# Substitutions in a minibinder against a Mesorhizobium protein

The target is a carrier domain-containing protein from Mesorhizobium.

Target sequence: MTLLEIEQLVLKTLNALVAEKVEVSMTTRMRDLGLDSLDYNELATAIESRLGWFVDDYKLWQYESVRHVADAVASQELRTAEPPAVRQLLE

Starting binder: SRRRRRRRLVPLSEEIELDFFFGAQYLQREVLRFRRNGGDPEALLRLIARVARILYEKYGRGGDAEAAEVRRNIERMEEMFRRLVAAAAA

The predicted pose of the binder on its target:
Amino acid sequence: MTLLEIEQLVLKTLNALVAEKVEVSMTTRMRDLGLDSLDYNELATAIESRLGWFVDDYKLWQYESVRHVADAVASQELRTAEPPAVRQLLE
Amino acid sequence: SRRRRRRRLVPLSEEIELDFFFGAQYLQREVLRFRRNGGDPEALLRLIARVARILYEKYGRGGDAEAAEVRRNIERMEEMFRRLVAAAAA
């Protein structure tokens, strides 16, 4: 995917996750979107469906802006070869 | 209205949010494996139920507003992943 296609995917997904009266742009801060853990998982799975590699939703939670998320996707920074083990939850 | 669709009524503690992050991440990984390798979709449904039960037992039993929000968030998680399993099995 091109950077533009990645930006469009991220914006489309975020607009579906947030209220209609909240406009999402590349300069929008992620924390201003009111997203919770499952929203971040939905964003991760949407990206993963298009790119075919595992996207770490916990890393998504740590980015400051929509621009940072899109750039991290484009650079494959969010790509994880071994996602965190769930053993801590299941203990 | 969007508020009814998505608004969280009560914030959840960071501890609880992290467990939802990791539980959802576990299920995400298992659905991805299923899409790539095939398998039994009923096994995925049982895994969803297991994660939901763990979160319920840890955080969802109380009578307070936070526990009620946890129970709603578990239902939301279950629906999210049931849809993903159904799509992957089609």

Every structure and every effect on binding described here is a computational prediction, not a measurement.

## Helix 1 and the loop before it

The first variant, F21M/Q28K, alters helix 1 of the binder. F21 lies against target S37, Y40, D57, Y58 and W61, while Q28 hydrogen-bonds to target N41, E48 and the backbone of V55. The variant is predicted to be strongly affinity-enhancing and becomes the parent sequence. M21 keeps the contacts with target D57, Y58 and W61, and K28 forms salt bridges with target E48 and D57. A positive charge between these carboxylates is a plausible source of the gain, although neither substitution is tested alone.

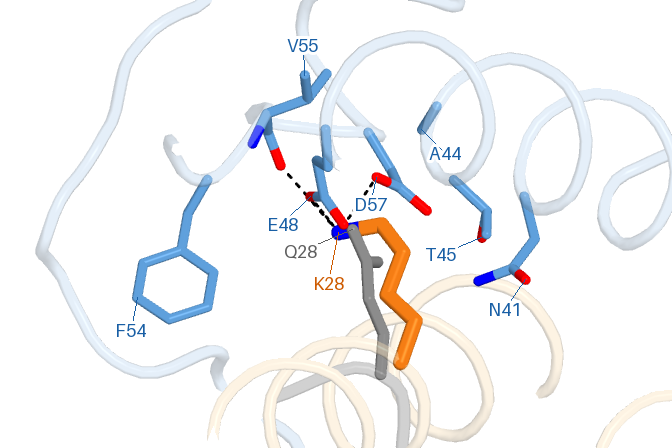
Q28K among target residues including E48 and D57, with the old side chain in gray, the new one in orange and the target's residues in blue. The close-ups each come from a single predicted structure, whose polar contacts are dashed; only those that persist from model to model count as bonds in the text.

R8N/R33M replaces a loop arginine that pairs with target D36 and a helix 1 arginine that grazes target F54. The computed verdict is neutral, and the parent sequence stays. N8 hardly reaches D36, while M33 settles against F54. Either the salt bridge is worth little, as is common for exposed ion pairs, or the new packing offsets its loss.

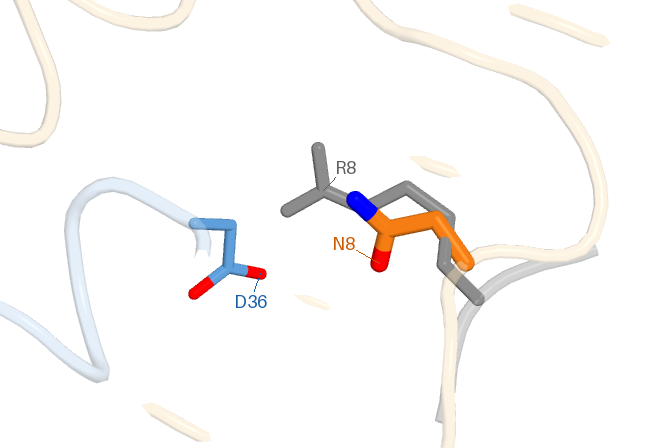
R8N beside target D36.

In the parent sequence, loop residue R4 lies along target V18, A19 and E20, and K28 holds its salt bridges. With R4Y/K28F, the binder is expected to grip the target far less well. Y4 only brushes target L17, and F28 rests on target T45 with no charge to offer the nearby acids. The lost ion pairs are the likelier cause, though the loop substitution may contribute.

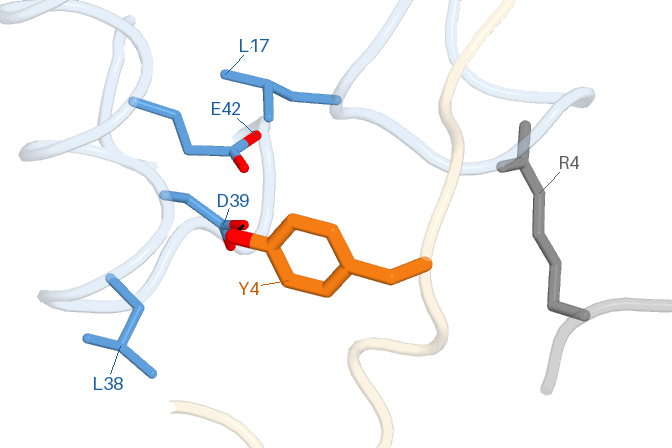
R4Y with target L17, L38, D39 and E42, the old binder superimposed on the new pose.

## Around target L38, Y58 and L89

L18E/R76A changes a helix 1 leucine that touches target Y58 and a helix 3 arginine that pairs with target D36 and D39. The modelled interface is much worse than that of the parent sequence. E18 lies against target Y58 and W61, while A76 loses the salt bridges and scarcely meets target L38. Adding an acid and removing a base probably both suit this acidic surface poorly, but their effects cannot be separated.

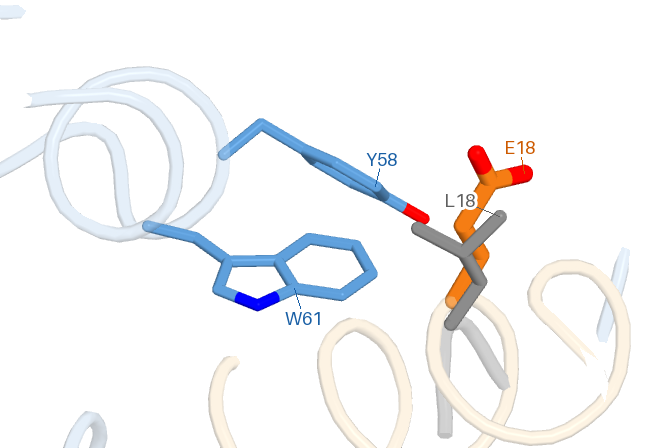
L18E against target Y58 and W61.

D19E lengthens a helix 1 acid that just reaches target L89. The variant is predicted to be affinity-preserving and is not carried forward. E19 is equally marginal to L89, which may explain the tolerance. Binder R4 also loses its packing here at no evident cost, suggesting that those loop contacts matter little.

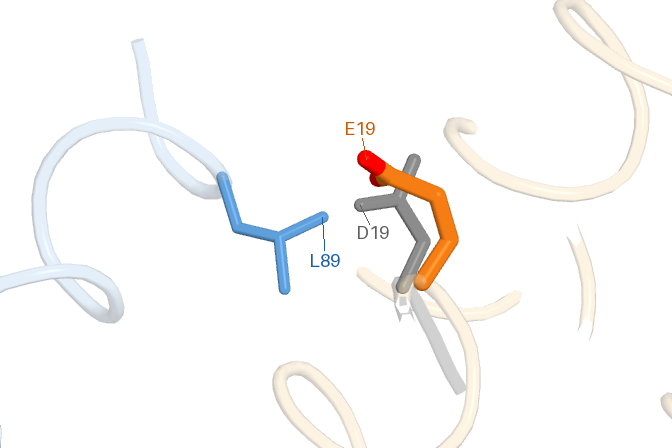
D19E near target L89.

M21V shortens the side chain that rests on target D57, Y58 and W61. The computed verdict is a loss. V21 retains D57 and W61 and picks up target S37, but no longer reaches Y58. A short, branched valine seems to fit this aromatic patch less well than a long, flexible methionine.

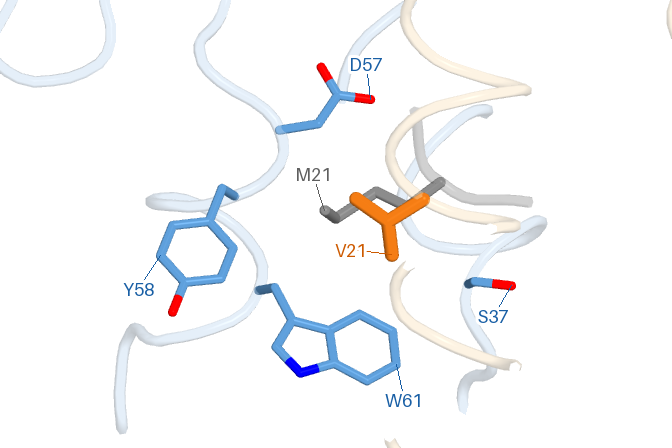
M21V with target S37, D57, Y58 and W61.

K28A/I54N replaces the lysine between target E48 and D57, along with a helix 2 isoleucine that nestles against target L89 and L90. With this pair, the binder is expected to hold the target far more weakly. No reliable bound arrangement emerges, so new contacts cannot be described. Alanine cannot form salt bridges and polar asparagine is a poor partner for leucines, so either substitution could be responsible.

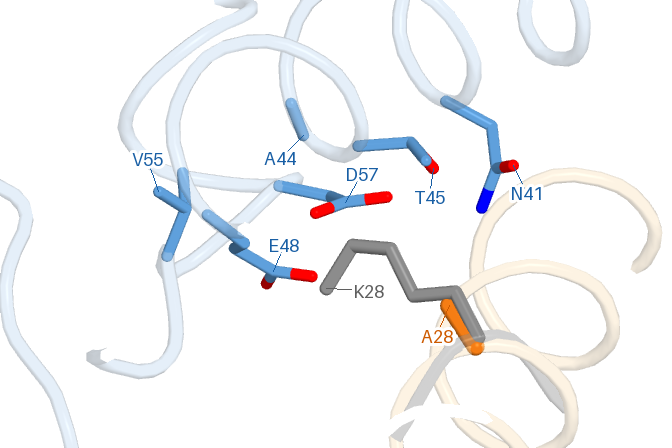
K28A with target residues including E48 and D57, the variant superimposed on the earlier design's pose.

D19W puts a large aromatic ring in place of the aspartate at the edge of target L89. Its predicted interface is worse than that of the parent sequence. W19 now packs against L89, but binder Q25 loses its hydrogen bond to the backbone of target D57. The added bulk may nudge helix 1 out of position, so more contact need not mean a better fit.

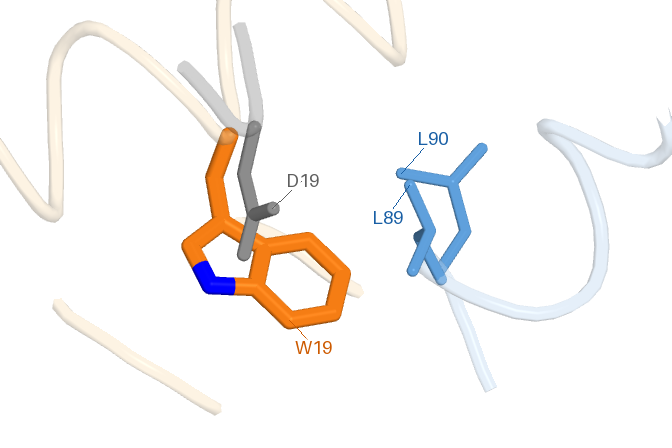
D19W beside target L89 and L90.

## The contact face of helix 1

A24Q enlarges a residue that sits against target N41 and hydrogen-bonds to it through the binder backbone. The variant is predicted to be strongly affinity-lowering. Q24 gives up N41, instead touching target L38 and bonding to the backbone of target S37. Because this substitution stands alone, it suggests that the helix approaches too closely here to accommodate a long side chain.

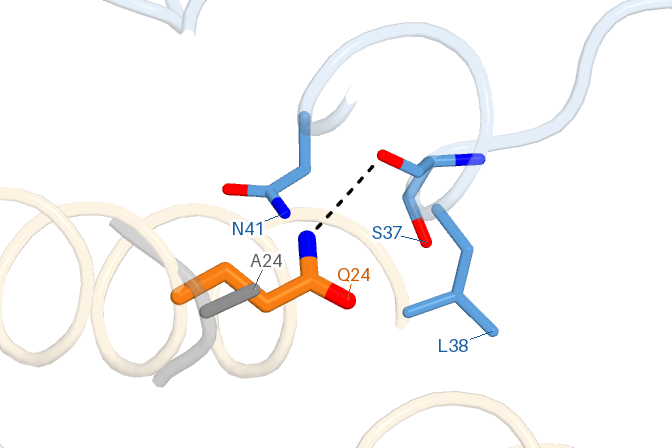
A24Q with target S37, L38 and N41.

Y26E/K28Q replaces a tyrosine lying on target V86 and L90 and returns the salt-bridging lysine to glutamine. The computed verdict is a large loss. E26 makes only glancing contact with target A85, V86 and R87, and Q28 hydrogen-bonds to target N41 and E48 without forming ion pairs. Lost hydrophobic packing and lost charge pairing probably share the blame.

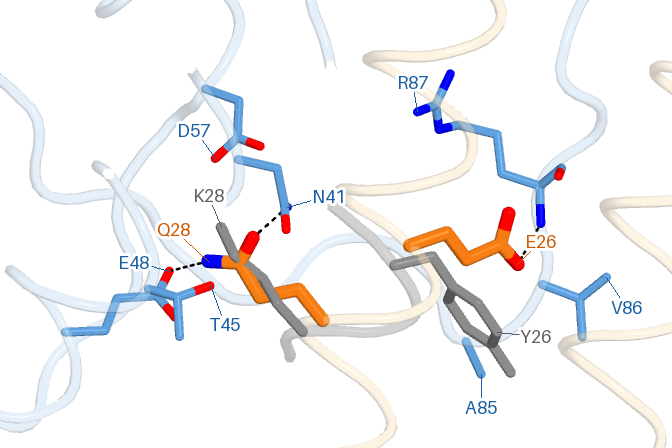
K28Q and Y26E with target residues including N41, E48, D57 and V86.

E17D/R50K conserves both charges. Binder E17 hydrogen-bonds to target S37, touches target W61 and lies near the like charge of target D36, while R50 on helix 2 skims target L90. With these substitutions, the predicted grip on the target is far worse. Yet D17 still engages S37 and W61, and K50 packs against L90. The contacts do not explain a loss of this size.

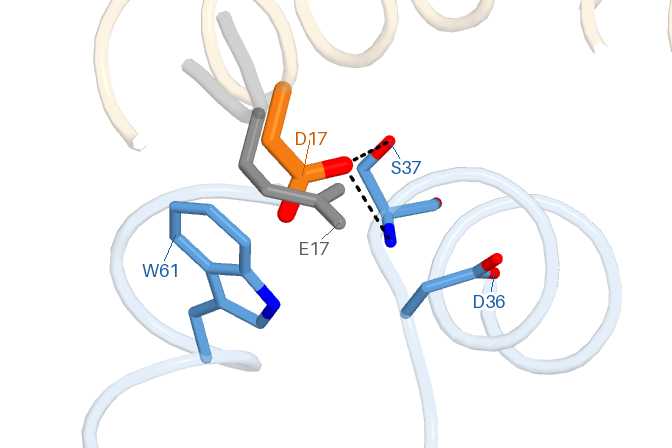
E17D with target D36, S37 and W61.

R8N/D19M revisits the arginine paired with target D36 and the aspartate bordering target L89. The modelled interface is worse than that of the parent sequence, which still carries only F21M/Q28K. N8 hydrogen-bonds to D36, and M19 leans on L89. Since R8N also appears in a neutral variant, suspicion falls on M19, echoing the result with tryptophan, but the pairing leaves this uncertain.

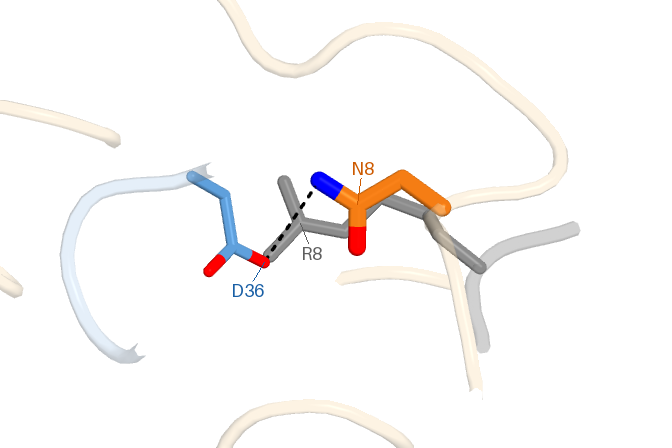
R8N and target D36.

## Helix 3 and target E42

L84R changes a helix 3 leucine that has no consistent contact with the target. The variant is predicted to be affinity-enhancing and becomes the parent sequence. R84 forms a salt bridge with target E42 and hydrogen bonds with target N41 and T45, and binder M80 gains contact with N41. Arginine apparently has the reach and charge to engage a polar patch that leucine leaves unused.

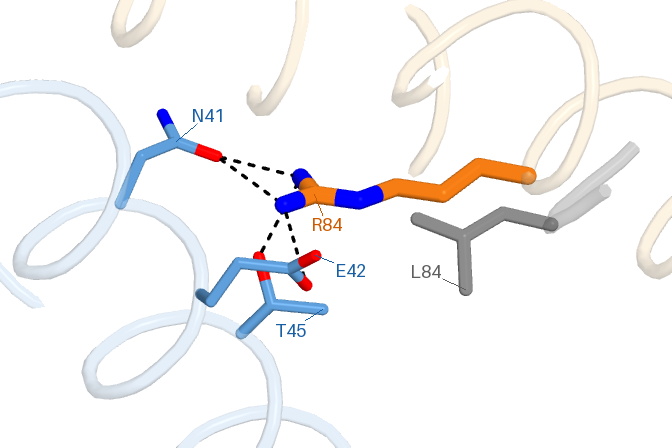
L84R with target N41, E42 and T45.

## The target's aromatic patches and the binder's loop

R29Y/L32F alters the far end of helix 1, where R29 lies on target F54 and P83, and L32 also meets F54. The computed verdict is a gain, and both substitutions join the parent sequence. Y29 keeps the same partners, while F32 spreads across target G52, W53 and F54. Aromatic rings probably cover this largely nonpolar surface more fully, though the credit cannot be divided between them.

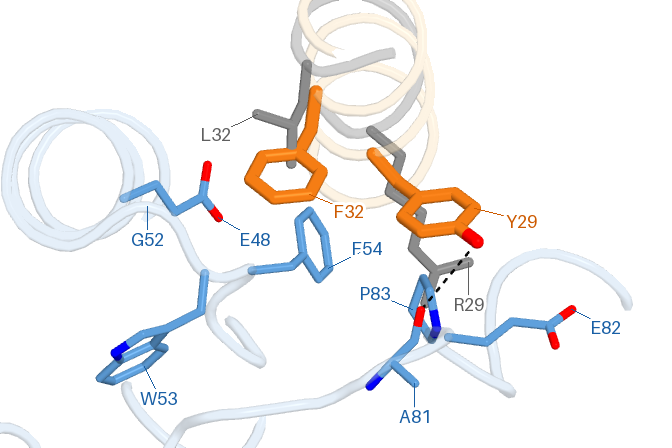
R29Y and L32F with target residues including G52, W53, F54 and P83.

M21W/Y29M exchanges the methionine on target D57, Y58 and W61 and the tyrosine on target F54 and P83. With this pair, the binder is expected to grip the target less well. W21 extends to target S37 and Y40, M29 keeps the tyrosine's partners, and binder L18 loses contact with target Y58. Tryptophan may crowd its neighborhood, or position 29 may benefit from a ring.

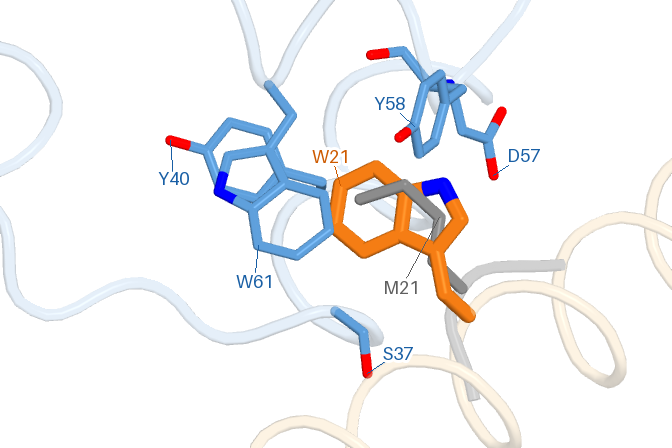
M21W with target S37, Y40, D57, Y58 and W61.

R4Q replaces the loop arginine that now touches target V18 and hydrogen-bonds to its backbone. The predicted interface is about equal to that of the parent sequence, which is retained. Q4 makes no lasting contact with the target, supporting the inference that this loop position contributes little.

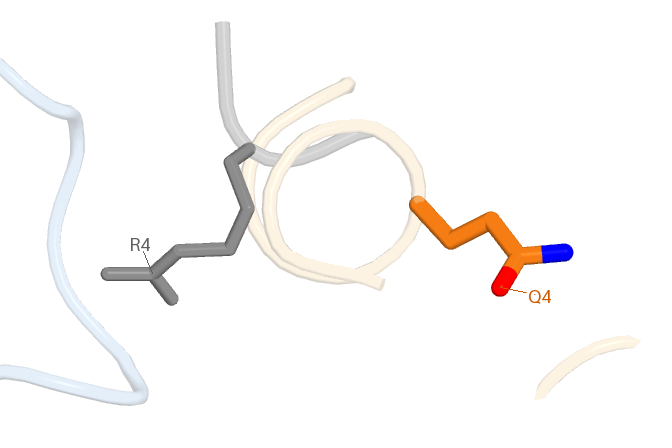
R4Q, with the old binder superimposed on the new pose and no target residue close enough to draw.

## The interface as a whole

The best design carries F21M/Q28K/R29Y/L32F/L84R. Its interface is modelled with confidence, and it is predicted to bind far better than the starting binder.

Final sequence: SRRRRRRRLVPLSEEIELDFMFGAQYLKYEVFRFRRNGGDPEALLRLIARVARILYEKYGRGGDAEAAEVRRNIERMEEMFRRRVAAAAA

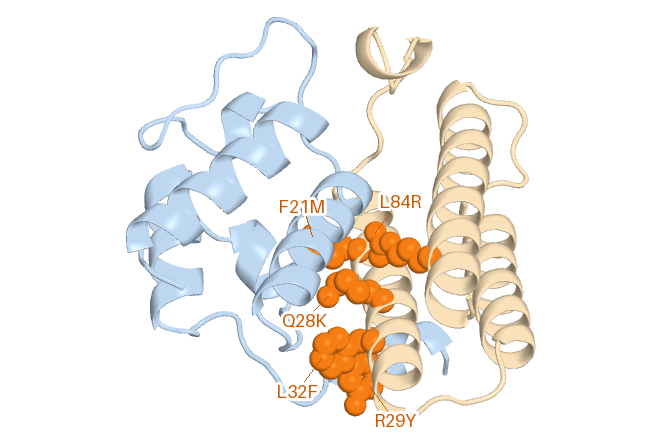
The final complex, with the target in pale blue, the binder in pale orange and the side chains that differ from the start as orange spheres.

The predictions favor a binder that meets this target's acids with long, positively charged side chains. Binder K28 pairs with target E48 and D57, binder R76 with target D36 and D39, and binder R84 with target E42. Only R84 is tested in isolation, but every variant that removes K28 or R76 fares much worse.

Around these charges, the predictions favor nonpolar side chains of fitting size: a flexible methionine at binder position 21 against target Y58 and W61, and aromatic rings at positions 29 and 32 over target F54. Binder Y26 and I54 cover target V86, L89 and L90 and are probably best kept hydrophobic. Position 24 appears to need a small residue, and E17 is safest left unchanged.

The predictions disfavor a large hydrophobic residue at binder position 19, valine at 21 and glutamine at 24. Paired substitutions also caution against tryptophan at 21 and acids at 18 or 26. The binder's loop arginines, R4 and R8, seem to matter less than the helical positions that carry the interface.